# Designing a nanobody against an acylphosphatase

The target is an acylphosphatase from Acidobacteriota.

Target sequence: MHVSRRYVISGRVQGVGFRYFTQDAAVREDVCGWVRNMADGRVEVEAEGETEAVQRFEIRVRCGPPGARVDGVETTDRGVGVVSDPTPAPRRRNTGFAIR

Starting nanobody, numbered sequentially rather than by an antibody scheme: QVQLVESGGGLVQAGDSLRLSCAASGRTSSLFAMAWFRQAPGKEREFVAAIIWLVDLTYYADSVRGRFTISKDNAKNTVNLRMNSLKSEDTAIYYCAAKSSDRIGGIRDPEGYQYWGQGTQVTVSS

The predicted pose of the binder on its target:
């Protein structure tokens, strides 16, 4: 099952390597999307992939890199889908998760 | 709803190794993280190491990095702390702690953990 979610992450989350940590988490879990710093000091993430992969990605992001302190995560579901039978294209590693 | 039992403490010499174990029982399917904290006499409880239950993330205090290794055994609901190159400064009561909340933050903070063991004494003689 395929899901898409948006996260707004608060705490000490900028200037601590959070965006690179998030991109690495996406590569490890085979998740697509993006991460960016917000002007108010929060980090915004959009992620999509298989349900279990997005769940593991979410766990990693909620924990953060060693220098971060995550105080809150606001989550918004953007959609739920069923990945139809095998697509002809293989899953693409890393090319689908950008730092903005 | 989660019970934690530590084992493996004892008296050792500086330079020795020791392995602590923490067995979790009860409602363990909701565990998010498990950690070790320690408290020496007259000091505040201090973070040692943590492991996130569902992914391969571990965290270490700077004072133990490279010497201690936290690991888990999902089949036995057990977390282990292998302590190498022990120093007299490592003498403390070691507490196992568990966090079952989806609440964020507090991986290094004792207040972020809801379940605690009774502790096991580790004494390192010089």
């Amino acid at each position: 099952m395929h899901v898409s979610r948006r996260y707004v992450i608060s705490g000490r989350v900028q200037g601590v390597g959070f965006r690179y940590f998030t991109q690495d988490a996406a590569v490890r879990e085979d998740v697509c999307g993006w991460v960016r710093n917000m002007a108010d000091g929060r980090v915004e993430v959009e992620a999509e992939g298989e349900t279990e992969a997005v769940q593991r990605f979410e766990i990693r992001v909620r924990c953060g890199p060693p220098g971060a302190r995550v105080d809150g995560v606001e989550t918004t579901d953007r959609g739920v889908g069923v990945v139809s039978d095998p697509t002809p294209a293989p899953r693409r590693r890393n090319t689908g998760f950008a730092i903005r | 709803q989660v019970q934690l039992v530590e084992s493996g403490g004892g008296l050792v010499q500086a330079g020795d190794s020791l392995r602590l174990s923490c067995a979790a029982s009860g409602r363990t399917s909701s565990l998010f993280a498990m950690a070790w904290f320690r408290q020496a006499p007259g000091k505040e409880r201090e973070f040692v190491a943590a492991i996130i239950w569902l992914v391969d993330l571990t965290y270490y205090a700077d004072s133990v990095r490279g010497r201690f290794t936290i690991s888990k055994d999902n089949a036995k609901n057990t977390v282990n702390l292998r302590m190498n190159s022990l120093k007299s400064e490592d003498t403390a009561i070691y507490y196992c702690a568990a966090k079952s909340s989806d609440r964020i933050g507090g991986i290094r903070d004792p207040e972020g953990y809801q379940y605690w063991g009774q502790g096991t004494q580790v004494t390192v003689s010089s």

All structures and binding effects here are computed, and only experiments could confirm them.

## Y59W, I104V and G105A

What happens when the binder takes Y59W in CDR2 with I104V and G105A in CDR3? The modelled interface deteriorates sharply, and the starting design remains the running best. Y59 originally hydrogen-bonds to the backbone of target G64, I104 lies against target R62 and V70, and G105 makes a backbone hydrogen bond with V70. This candidate cannot be placed reliably, and no single replacement can be blamed.

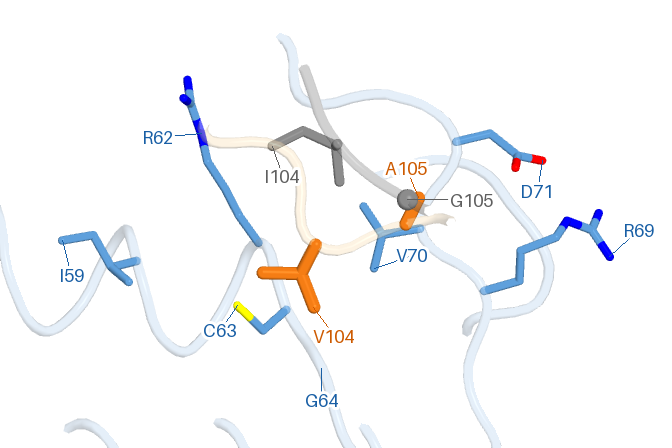
I104V and G105A overlaid on the earlier pose near target R62 and V70, with old side chains gray, new ones orange and target residues blue. The close-ups each come from a single predicted structure, whose polar contacts are dashed; a bond that most other predictions lack is treated as absent in the text.

## I52L, L54V and L57V

Can CDR2 exchange hydrophobic side chains through I52L, L54V and L57V? The candidate is predicted to bind far worse and is dropped. The original trio covers target F21, I59, R60 and C63, while the new one finds no dependable position. Shape may matter here as well as hydrophobicity.

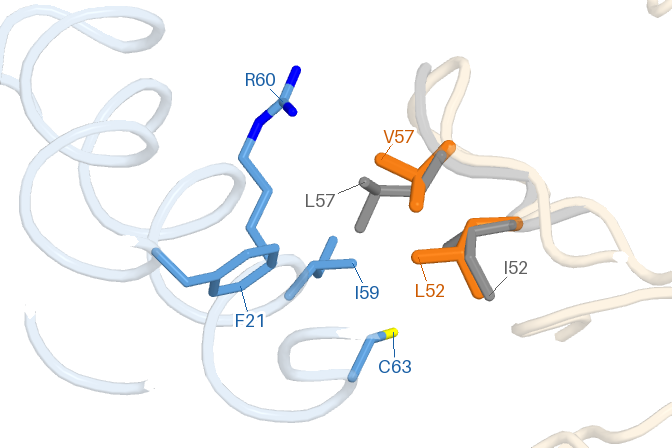
L57V and I52L overlaid on the earlier pose near target F21, I59, R60 and C63.

## L54E, I104V and G105S

How do L54E, I104V and G105S fare? Predicted binding is essentially unchanged, so the starting design stays. E54 still meets target I59, V104 keeps only target R62, and S105 grazes target V70 without glycine's hydrogen bond. New hydrogen bonds from binder V55 to target R60 and binder Y59 to target C63 may compensate.

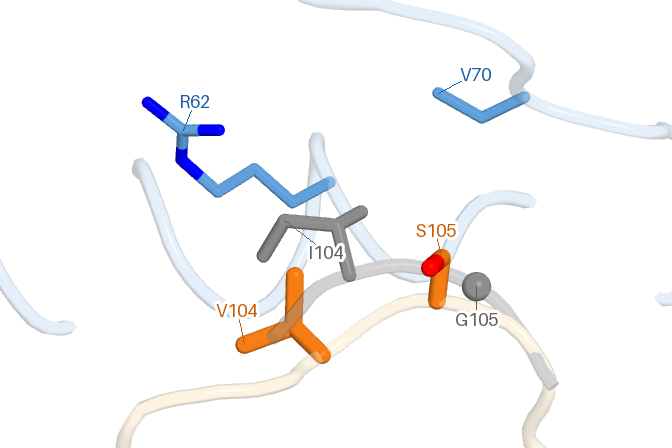
I104V and G105S near target R62 and V70, with the old binder overlaid on the new pose.

## Y59F, G105R and R108M

What follows from Y59F, G105R and R108M? They are predicted to destabilize the complex severely and are discarded. Phenylalanine and methionine lack the polar groups with which Y59 and R108 can bond to the backbones of target G64 and P66, and arginine adds bulk at 105. With the pose uncertain, any could contribute.

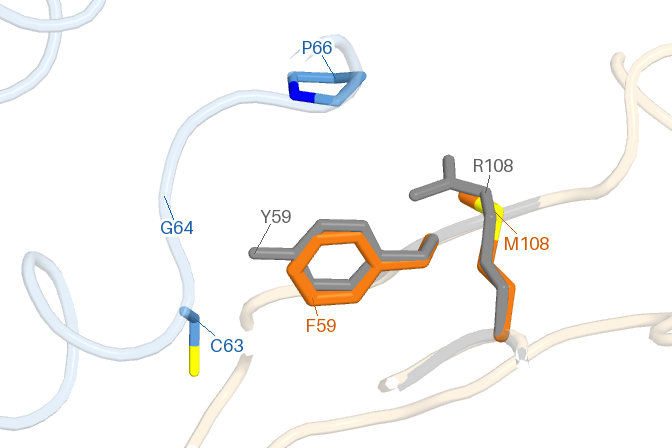
Y59F and R108M overlaid on the earlier pose near target C63, G64 and P66.

## F32Y

Does one added hydroxyl, F32Y in CDR1, matter? The modelled interface deteriorates greatly, so F32 stays. Phenylalanine rests against I59 and C63 on a target helix, whereas the tyrosine candidate has no reliable placement. This nonpolar patch may offer the hydroxyl neither room nor a partner.

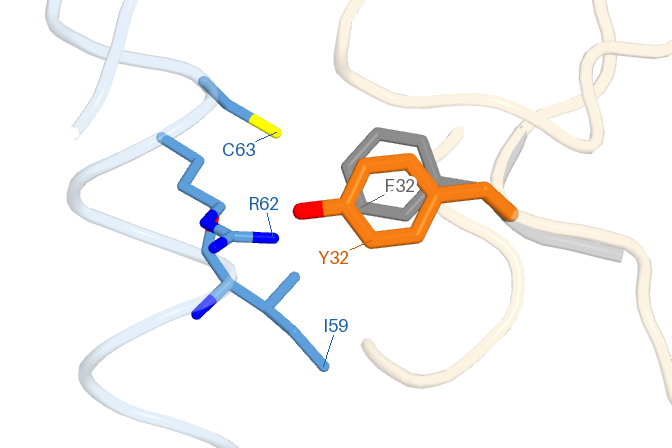
F32Y overlaid on the earlier pose near target I59, R62 and C63.

## I104R

And I104R alone? The candidate is predicted to bind worse and is set aside. Isoleucine's contacts with target R62 and V70 give way to an uncertain pose, perhaps because a positive charge sits poorly beside R62.

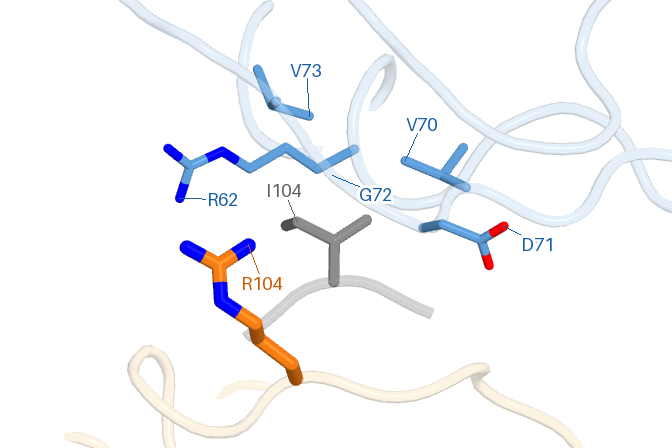
I104R overlaid on the earlier pose near target R62, V70 and D71.

## R108Q

What does R108Q do in CDR3? The modelled interface improves, making this the running best. Glutamine preserves the hydrogen bond to the backbone of target P66, and binder I107 gains contact with target C63. A shorter, neutral side chain may let the loop settle closer to this arginine-rich surface.

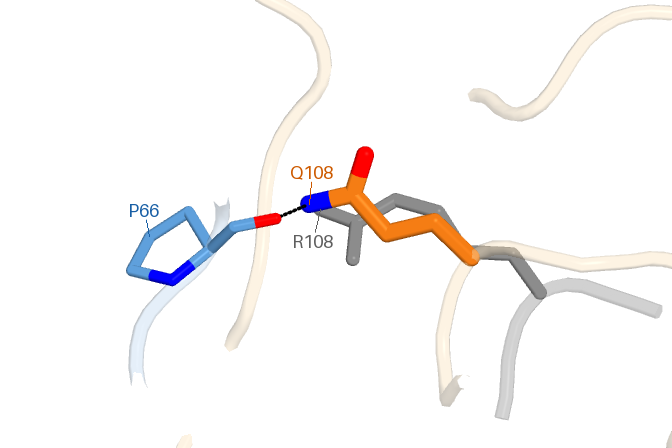
R108Q beside target P66.

## D102Q, I104L and Q108L

Where do D102Q, I104L and Q108L take this design? Together they are predicted to stabilize the complex, and all three enter the running best. Q102 brushes target R62, where D102 had no lasting contact. Residue 104, most recently against target V70 and D71, now leans on R62. L108 trades the hydrogen bond for contact with target P66, whose nonpolar ring should suit leucine. Their separate contributions are unknown.

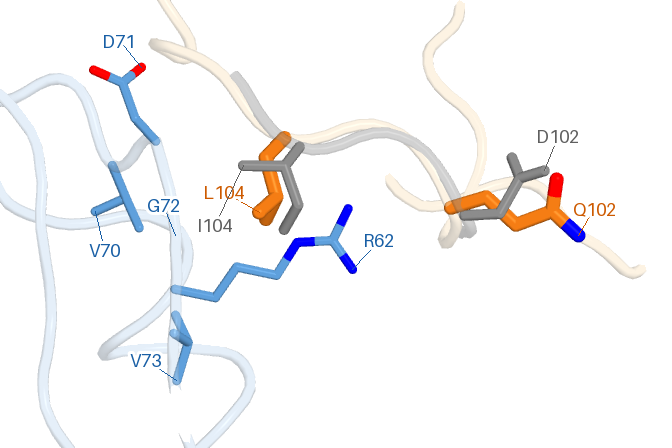
I104L and D102Q near target R62, V70 and D71.

## G105N

How is G105N received on its own? The candidate is predicted to bind much worse, so glycine stays. The backbone hydrogen bond with target V70 disappears, and target R62 loses its contact with binder F32 and its hydrogen bonds to binder S101 and R103. Binder L104 reaches V70, evidently without making up the loss. Asparagine seems to displace the loop.

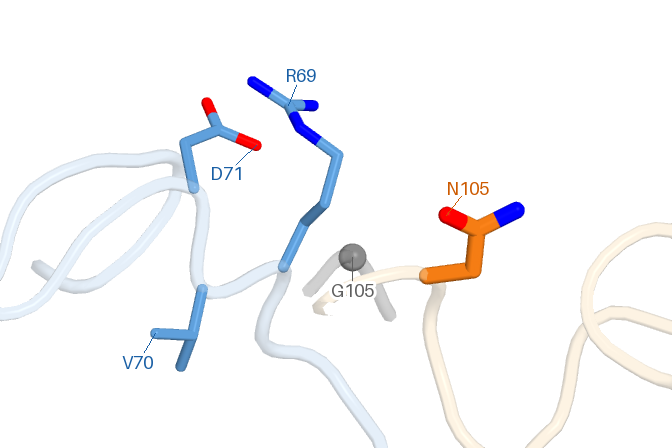
G105N near target R69, V70 and D71.

## F32Y, L104A and G105H

What about F32Y with L104A and G105H? The modelled interface deteriorates markedly, and the running best stands. These positions had held target I59, R62, C63 and V70, but now no trustworthy pose emerges. F32Y was costly alone, so this says little about the other two.

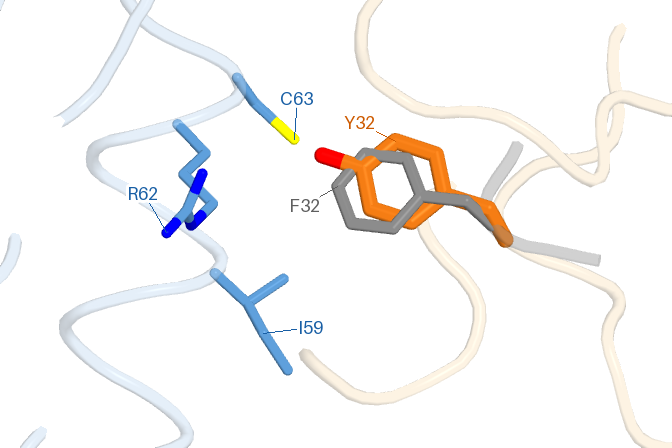
F32Y near target I59, R62 and C63.

## V55L, D56I and L104M

What comes of V55L, D56I and L104M? They are predicted to destabilize the complex strongly, and none is kept. V55 had nestled against target R56, I59 and R60, with D56 just reaching R60 and L104 against target R62. The new pose is uncertain. Crowding at 55 or losing a negative charge near R60 could be responsible.

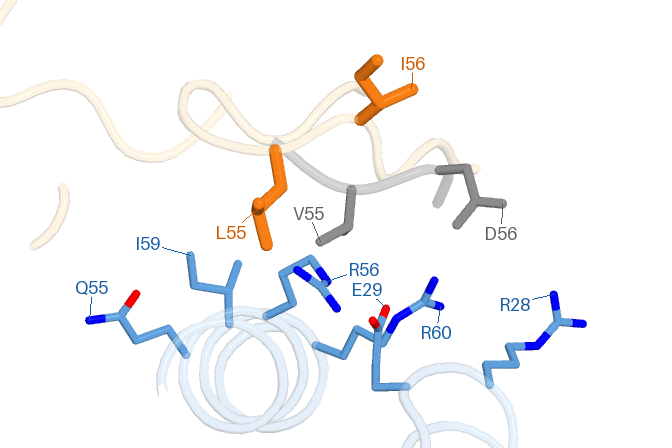
V55L and D56I near target R56, I59 and R60.

## L54S, D109E and Q114D

How does the binder respond to L54S, D109E and Q114D? This candidate is predicted to bind better and becomes the running best. Yet S54 only skims target I59, E109 lies against target R69 without D109's salt bridge, and residue 114 has no steady target contact before or after. The contacts do not explain the gain, though added negative charge might suit the nearby target arginines.

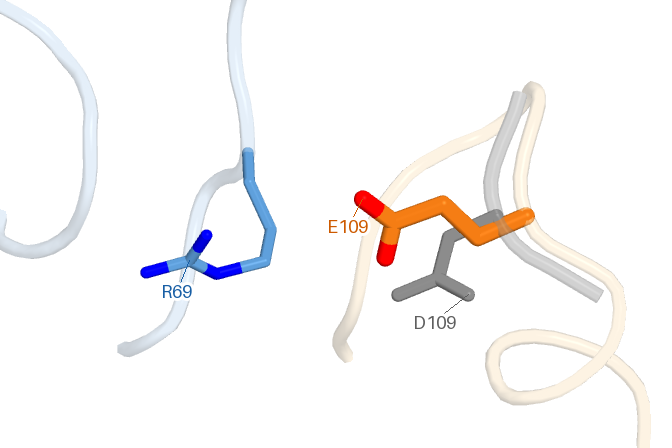
D109E beside target R69.

## G105N in the new background

Does G105N behave differently after those replacements? The modelled interface again deteriorates steeply, and G105 is retained. Asparagine only brushes target V70 and loses the backbone hydrogen bond. Glycine's small size and flexibility probably make that close approach possible.

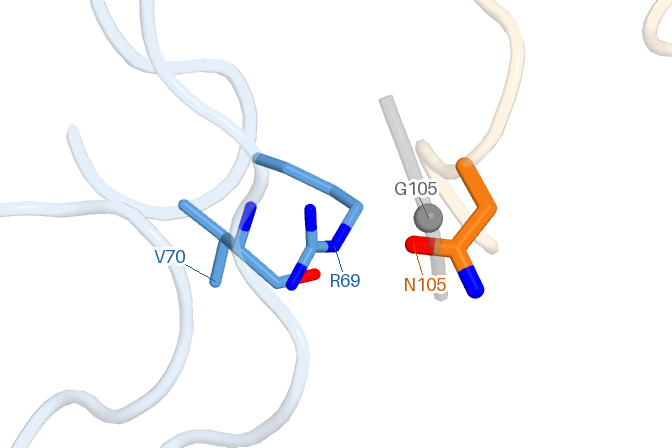
G105N near target R69 and V70.

## L108R

What if L108R restores the original arginine? The reversal is predicted to destabilize the complex greatly, so leucine stays. Arginine still touches target P66, but binder E109 loses target R69. As with R108Q, the comparison suggests that a neutral side chain fits better here.

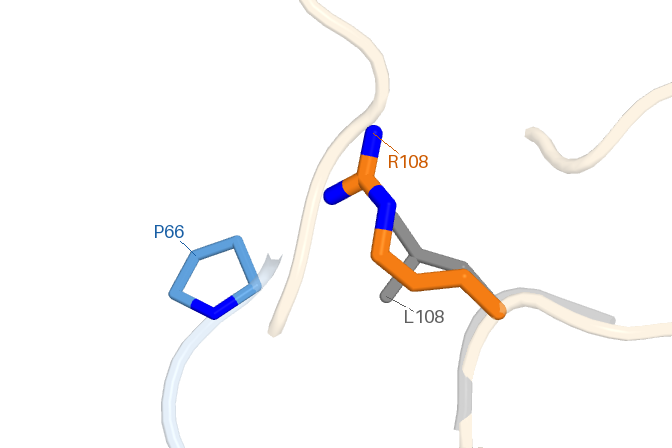
L108R beside target P66.

## R103G

Can R103G do without a side chain? The candidate is predicted to bind far worse and is dropped. R103 hydrogen-bonds through its backbone to target R62, and although glycine keeps those atoms, the pose becomes unreliable. Extra flexibility may unsettle CDR3.

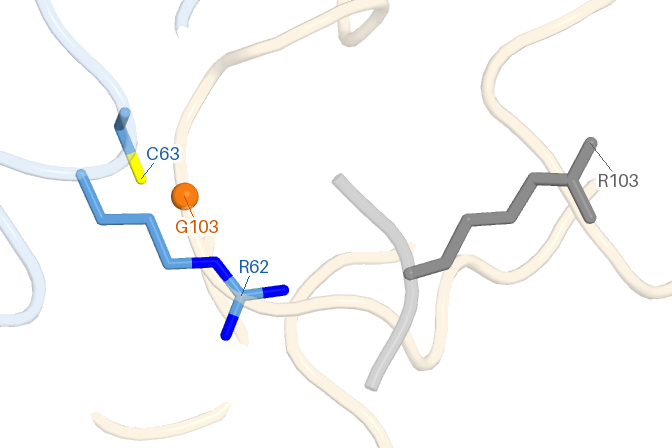
R103G overlaid on the earlier pose near target R62 and C63.

## S54E, G105N and L108R

What do S54E, G105N and L108R do together? The modelled interface deteriorates heavily, leaving the running best unchanged. E54 meets target I59 more fully, but N105 loses the hydrogen bond with target V70 and R108 scarcely reaches target P66. Binder F32 and S101 also lose target R62, and binder L57 loses target R60. The result echoes those of G105N and L108R alone.

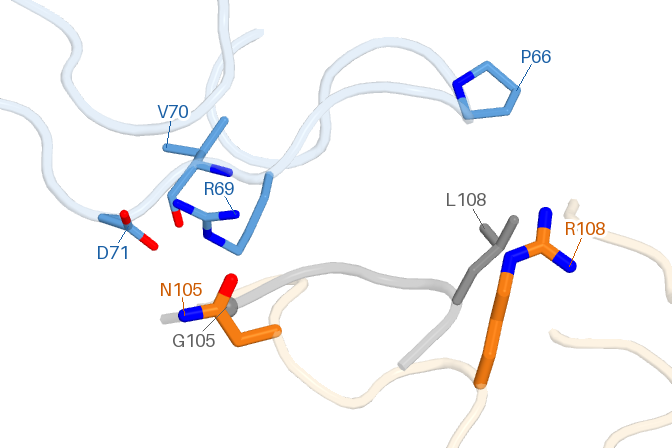
G105N and L108R near target P66, R69, V70 and D71.

## What this target wants from a binder

The overall best carries L54S, D102Q, I104L, R108L, D109E and Q114D. It is predicted to bind far better than the start, with a confidently modelled interface.

Its sequence is: QVQLVESGGGLVQAGDSLRLSCAASGRTSSLFAMAWFRQAPGKEREFVAAIIWSVDLTYYADSVRGRFTISKDNAKNTVNLRMNSLKSEDTAIYYCAAKSSQRLGGILEPEGYDYWGQGTQVTVSS

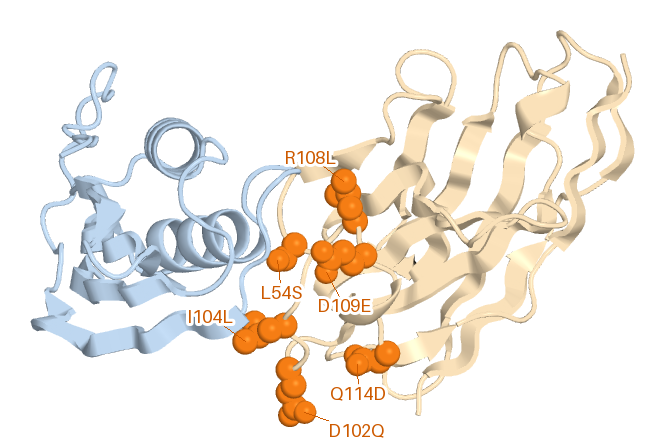
The final complex, with the target pale blue, the binder pale orange and side chains that differ from the start as orange spheres.

The predictions favor hydrophobic cover for target F21 and the helix bearing I59, R60 and C63, supplied by binder F32, I52, V55, L57 and I107. Binder Y59 adds a hydrogen bond to the backbone of target G64, while position 54 can be polar. Of these, only F32 is tested alone.

In CDR3, they favor keeping the backbone hydrogen bonds from S101 and R103 to target R62, and from G105 to target V70. The best design sets an aliphatic residue at 104 against target R62, a neutral one at 108 against target P66, and an acidic one at 109 beside target R69.

They disfavor tyrosine at 32, glycine at 103, arginine at 104 or 108, and asparagine at 105, where serine is the only replacement tolerated, and then only alongside other changes.